Designing a minibinder against an EF-Tu-like domain

A surface that mixes greasy and charged side chains sets a binder two tasks at once: covering the nonpolar groups, and leaving the polar ones with either water or a partner. The target here, a translation elongation factor EFTu-like domain-containing protein, presented such a surface, with valines and aromatic rings on its strands and several charged residues in the adjoining loops. All structures and binding outcomes described here were computed rather than measured.

Target sequence: MSNNHQANEGELVGRIVHYFDKIGVAVVKLEGTLAVGDKIRIRGGESTDFEQEVGSMEIDHKKIKKARQGDEVGMAVAEKVREGYKVYKI

Starting binder sequence: NNSTEQGEKIFEKTKENPEEIAEFALSELGQIELRIFVLPIKKEKGDKKKQLELAKKYIDMLNEKEAIGFIGLLIANGEEDIAREAAKRLASQ

Modelled complex:
Amino acid sequence: MSNNHQANEGELVGRIVHYFDKIGVAVVKLEGTLAVGDKIRIRGGESTDFEQEVGSMEIDHKKIKKARQGDEVGMAVAEKVREGYKVYKI
Amino acid sequence: NNSTEQGEKIFEKTKENPEEIAEFALSELGQIELRIFVLPIKKEKGDKKKQLELAKKYIDMLNEKEAIGFIGLLIANGEEDIAREAAKRLASQ
């Protein structure tokens, strides 16, 4: 008798739309807000599930501190990701 | 110079396929590349040296498929000279 919830995934804030694998940078299309210093969880595919801090974000090669819904931001990610993976703020 | 010859072949093959360029330009990746890579280069119109510096920097960030797409977008957006040099940079890798 245990109630196992997935509520610990956090708030869905975006999706990976591309990954530049040579430089380890993901492009994230935001569906919510995100700021430098936030903790995020990235999940997708068969086994990808990891947490990291947002270290920096860029829009059009300009560093930003905060981003909002509709923005496409570039950020370094700790593990390989693919298009369609989900990004949660935790 | 083998990389120069290979670069010209990449450029010419890309230019010969305008339907593939148009299809890529409409794709989600093509739209990302247009905004992130092509438009910054176009903003430097009139400074060919800076345009070339940016193109080489961006080629170094891209895998082959991404780079060929980028070269095509440069061609479609009136930057053929830059696209040719980008192709030569790609071939040198």

1. The first trial gave the binder tryptophan in place of Leu62 and glutamine in place of Glu66, and was predicted to weaken binding greatly. Leu62, in a loop, and Glu66, in helix 5, had both rested against target Phe20, and Glu66 had hydrogen-bonded to target His18. The variant had no reliable pose, perhaps because the bulky indole crowded this patch. The starting design remained the running best.

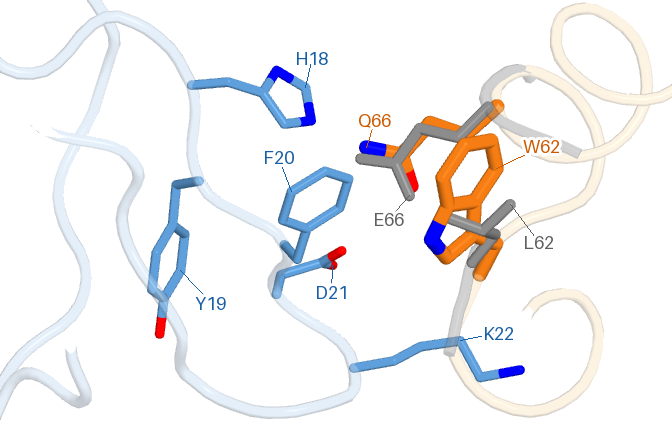
Trp62 and Gln66 overlaid on the earlier pose near target His18 and Phe20, with old side chains gray, new ones orange and target residues blue. Throughout, dashed lines are the polar contacts of just the one model drawn; the text counts only contacts that most of the models share.

2. Phenylalanine in place of Arg35 and histidine in place of Ile36, both in helix 3, were computed to be highly unfavorable. Arg35 had formed salt bridges with target Asp60 and Glu72, while Ile36 had met target His61 through packing and a backbone hydrogen bond. A phenyl ring cannot form salt bridges, which may be why no dependable complex emerged.

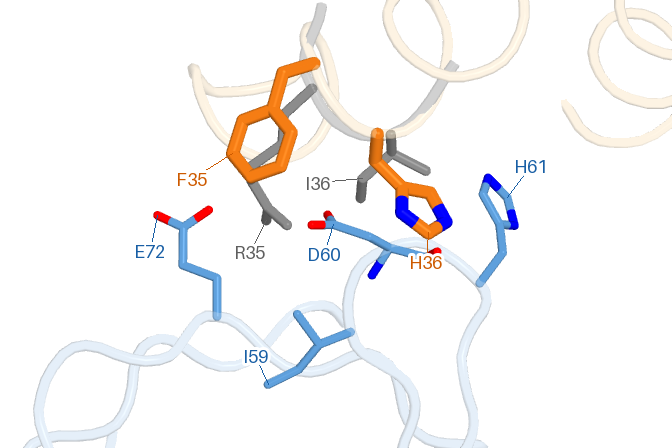
Phe35 and His36 overlaid on the earlier pose near target Asp60, His61 and Glu72.

3. Tryptophan in place of Tyr58, with asparagine in place of Glu66, was expected to reduce affinity sharply. Tyr58, in helix 4, had leaned on target His61. The new arrangement was uncertain, but the larger ring may have fitted poorly, and asparagine may have been too short to reach target His18.

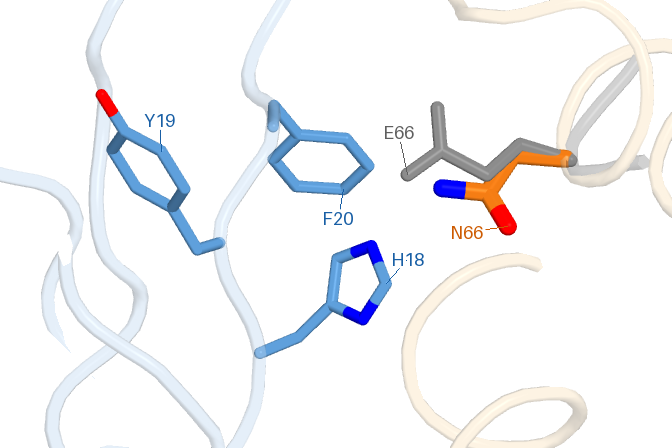
Asn66 overlaid on the earlier pose near target His18 and Phe20.

4. Valine in place of Leu62 and lysine in place of Glu66 were predicted to impair binding severely. Glu66 had sat near target Asp21, so reversing its charge might have seemed helpful, yet the binder could not be placed reliably. Losing a hydrogen-bond acceptor for target His18, or shortening the side chain against target Phe20, may have outweighed any benefit.

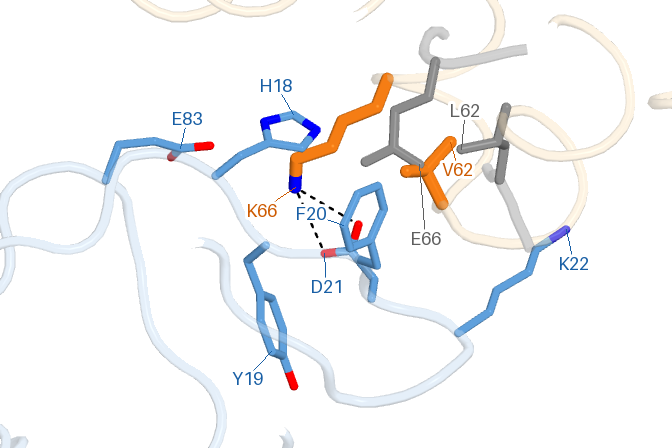
Val62 and Lys66 with target His18, Phe20 and Asp21.

5. Arginine in place of Glu28 and tyrosine in place of Leu34, both in helix 3, were predicted to improve binding. Glu28 had touched target Val17 while lying near target Glu72 and Glu83. Arg28 kept the valine contact and plausibly relieved the repulsion. Position 34 had no lasting target contact before or after, though a contribution from it could not be excluded. Binder Arg35 lost its packing against target Asp60 but kept its salt bridges. Both swaps entered the running best.

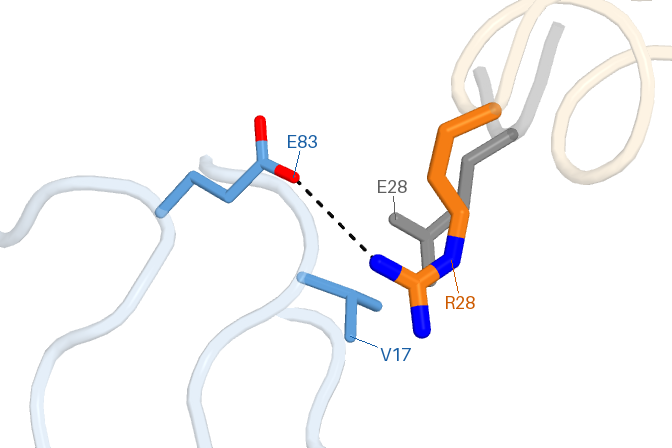
Arginine in place of Glu28, with target Val17 and Glu83.

6. Leucine in place of Ile32, with glutamate in place of Lys57, was expected to enhance affinity. From helix 3, Ile32 had contacted target Val17, whereas Leu32 lay against target His18 and Val27. Leucine branches farther from the backbone, which may have suited these strands better. Position 57, in helix 4, made no steady target contact with either side chain, and its effect was not isolated. Both swaps were carried forward.

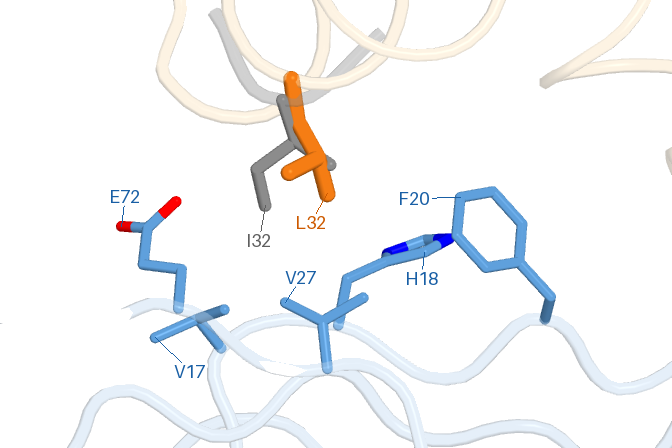
Leucine in place of Ile32, with target Val17, His18 and Val27.

7. Glutamine in place of Tyr58 and methionine in place of Glu66 were computed to be strongly unfavorable. The pair removed an aromatic ring from target His61 and a carboxylate from target His18. Either loss could explain why the variant found no convincing position on the target.

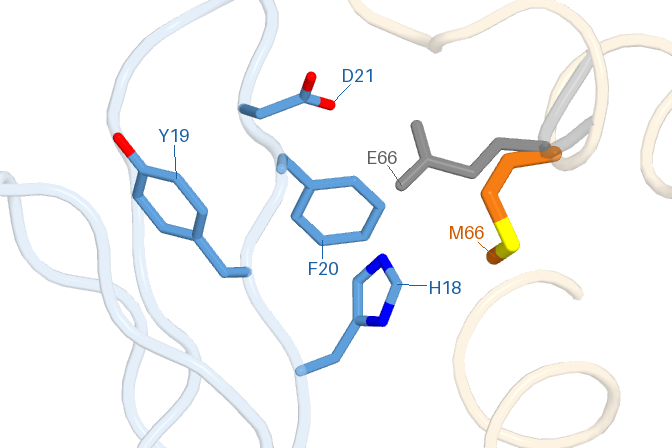
Met66 overlaid on the earlier pose near target His18, Phe20 and Asp21.

8. With leucine in place of Phe37 and glutamine in place of Glu66, binding was predicted to weaken greatly. Phe37, in helix 3, and Glu66 had both touched target Phe20. No trustworthy pose resulted, but leucine offers less surface than a ring, and a neutral amide may be a poorer partner for target His18 than a carboxylate.

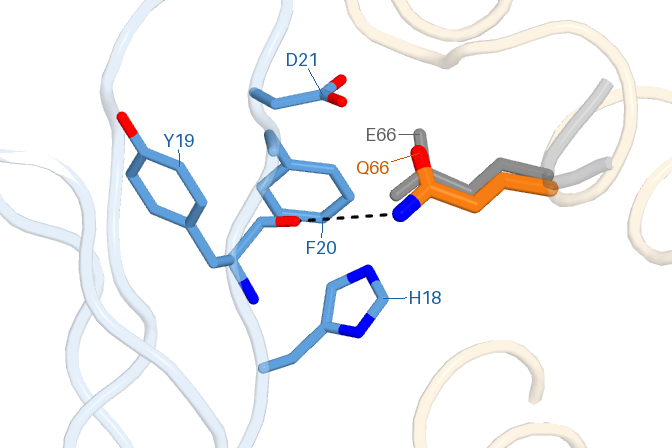
Glutamine in place of Glu66, with target His18, Phe20 and Asp21.

9. Tyrosine in place of both Arg35 and Phe37 was expected to reduce affinity substantially. The first swap removed the charge that had paired with target Asp60 and Glu72, and the second added a hydroxyl to the ring beside target Phe20. The geometry was unresolved, leaving lost salt bridges and a poorly accommodated hydroxyl as possible causes.

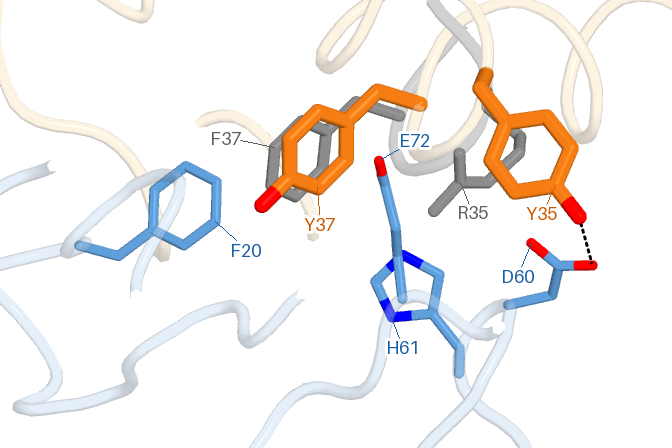
Tyr35 and Tyr37 with target Phe20, Asp60 and Glu72.

10. Proline in place of Leu29 and valine in place of Ile82 were predicted to impair binding. Leu29 had rested on target His18, which Pro29 only grazed. Binder Arg28 also lost target Val17, although binder Ile36 gained contact with target Phe20. Proline lacks a backbone amide hydrogen and may have distorted helix 3. Position 82, in helix 6, had no persistent target contact in either design.

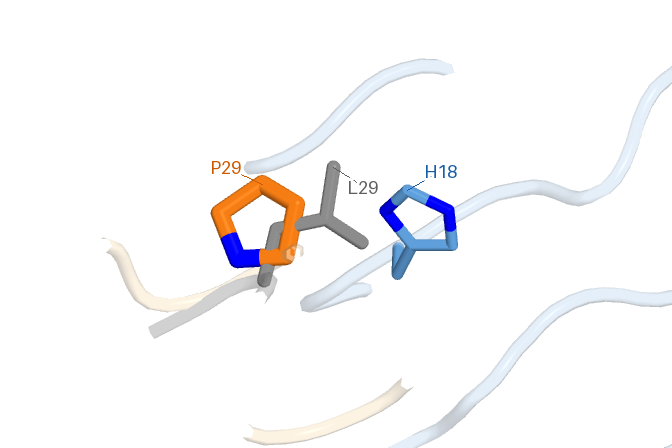
Proline in place of Leu29, with target His18.

11. Lysine in place of Arg35, with alanine in place of the binder's Asp60, was computed to be unfavorable. Lys35 kept the salt bridge to target Glu72 but lost the one to target Asp60, suggesting that arginine's broad guanidinium group spanned the two acids better. In helix 4, Ala60 preserved the backbone hydrogen bond to target Lys22, but binder Gln93 lost its own bond to that lysine.

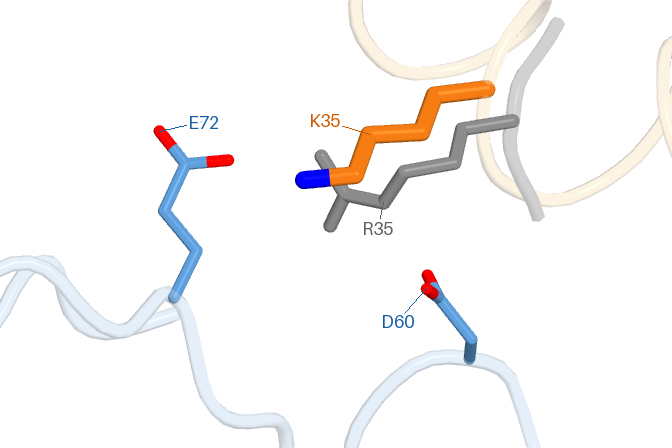
Lysine in place of Arg35, with target Asp60 and Glu72.

12. Leucine in place of Asn2 and alanine in place of Glu20 were predicted to strengthen binding. These positions, in helices 1 and 2, made no sustained contact with the target before or after, so the contacts did not explain the gain. Both swaps joined the running best.

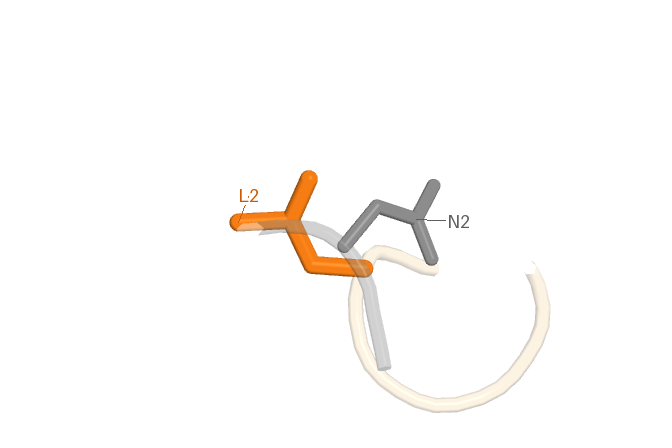
Leucine in place of Asn2, with no target residue near enough to draw.

13. Arginine in place of both Tyr58 and Glu66 was predicted to impair binding heavily. The old side chains had met target His61 and His18, respectively, and the new ones could not be located with confidence. As with lysine in trial 4, any attraction between position 66 and target Asp21 apparently failed to offset what was lost.

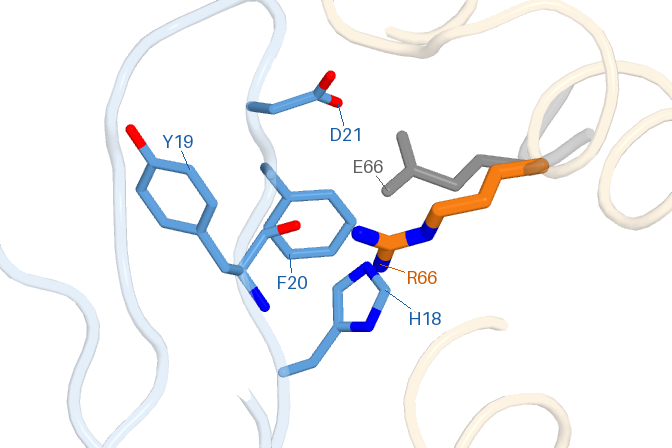
Arg66 overlaid on the earlier pose near target His18, Phe20 and Asp21.

14. Aspartate in place of Asn63 and isoleucine in place of Glu66 were expected to reduce affinity greatly. Loop residue Asn63 had hydrogen-bonded to target Asp21, which another aspartate would probably repel. Isoleucine's side chain, meanwhile, could offer no hydrogen bond to target His18. The binding mode was left uncertain.

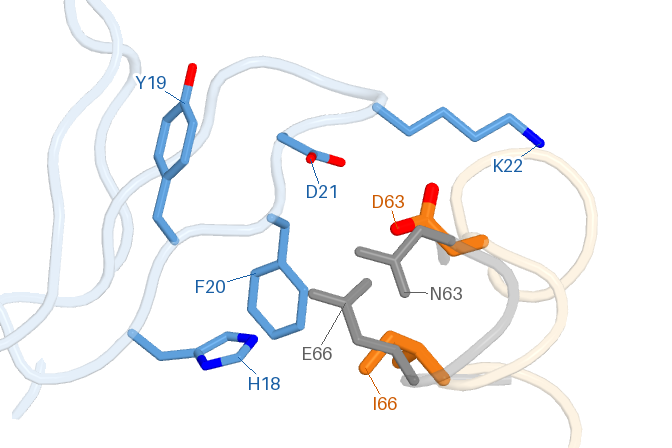
Asp63 and Ile66 with target His18, Phe20 and Asp21.

15. Valine in place of Leu32, with methionine in place of Leu62, was computed to be very unfavorable. In the running best, Leu32 touched target His18, Phe20 and Val27, while Leu62 touched target Phe20 and made a backbone hydrogen bond to target Lys22. Both replacements were nonpolar, yet no reliable pose survived, suggesting that shape mattered as well as greasiness.

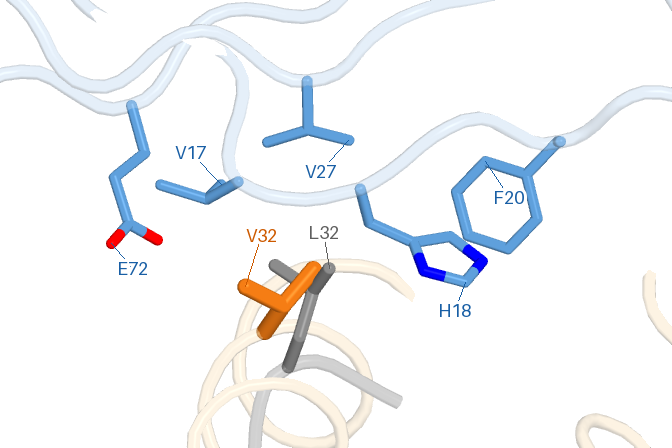
Valine in place of Leu32, with target His18, Phe20 and Val27.

16. Phenylalanine in place of Arg28 and tyrosine in place of Leu29 were predicted to weaken binding drastically. The old residues had covered target Val17 and His18. Two adjacent rings may have been too bulky for helix 3 to settle against that strand, though the modelled complex was too uncertain to show this.

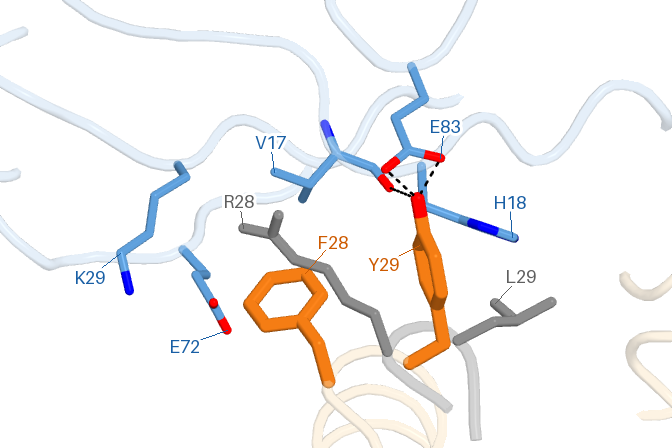
Phe28 and Tyr29 with target Val17, His18 and Lys29.

17. Lysine in place of Leu32 and threonine in place of Ile36 were expected to reduce affinity steeply. Leu32 had nestled against target His18, Phe20 and Val27, and Ile36 against target His61. The variant lacked a credible pose, possibly because charged and polar groups are costly to remove from water at such packing sites. The running best stayed unchanged.

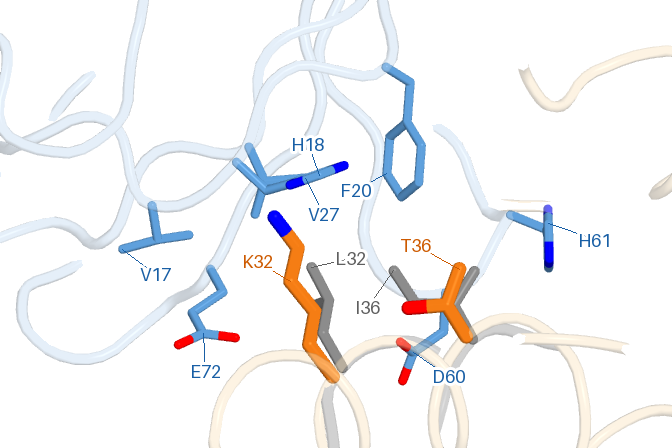
Lys32 and Thr36 overlaid on the earlier pose near target Phe20, Val27 and His61.

The best design overall came from trial 12 and carried Leu2, Ala20, Arg28, Leu32, Tyr34 and Glu57. Together, these swaps were predicted to improve binding greatly over the start, and the interface was modelled with confidence.

Final binder sequence: NLSTEQGEKIFEKTKENPEAIAEFALSRLGQLEYRIFVLPIKKEKGDKKKQLELAKEYIDMLNEKEAIGFIGLLIANGEEDIAREAAKRLASQ

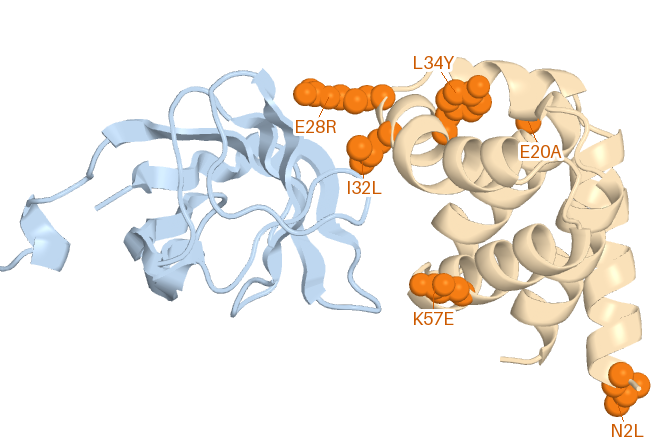
The whole final complex, with the target pale blue, the binder pale orange and side chains that differ from the start as orange spheres.

The predictions favored a binder whose helix 3 combined positive charge with well-shaped nonpolar side chains. That meant arginine at 28 over target Val17, arginine at 35 between target Asp60 and Glu72, leucines at 29 and 32 around target His18, and Ile36 and Phe37 against target His61, with Phe37 also meeting target Phe20. Elsewhere, they favored keeping Tyr58 on target His61, Leu62 on target Phe20, and Asn63 and Glu66 as hydrogen-bond partners for target Asp21 and His18, respectively.

They disfavored proline or added aromatic bulk on the contact face of helix 3, polar replacements for its nonpolar residues, and acids at 28 or 63 near the target's acids. Every variant lacking Glu66 was also predicted to bind far more weakly, even though that glutamate lay close to target Asp21. Because all swaps came in pairs, each preference for a single position remained an inference.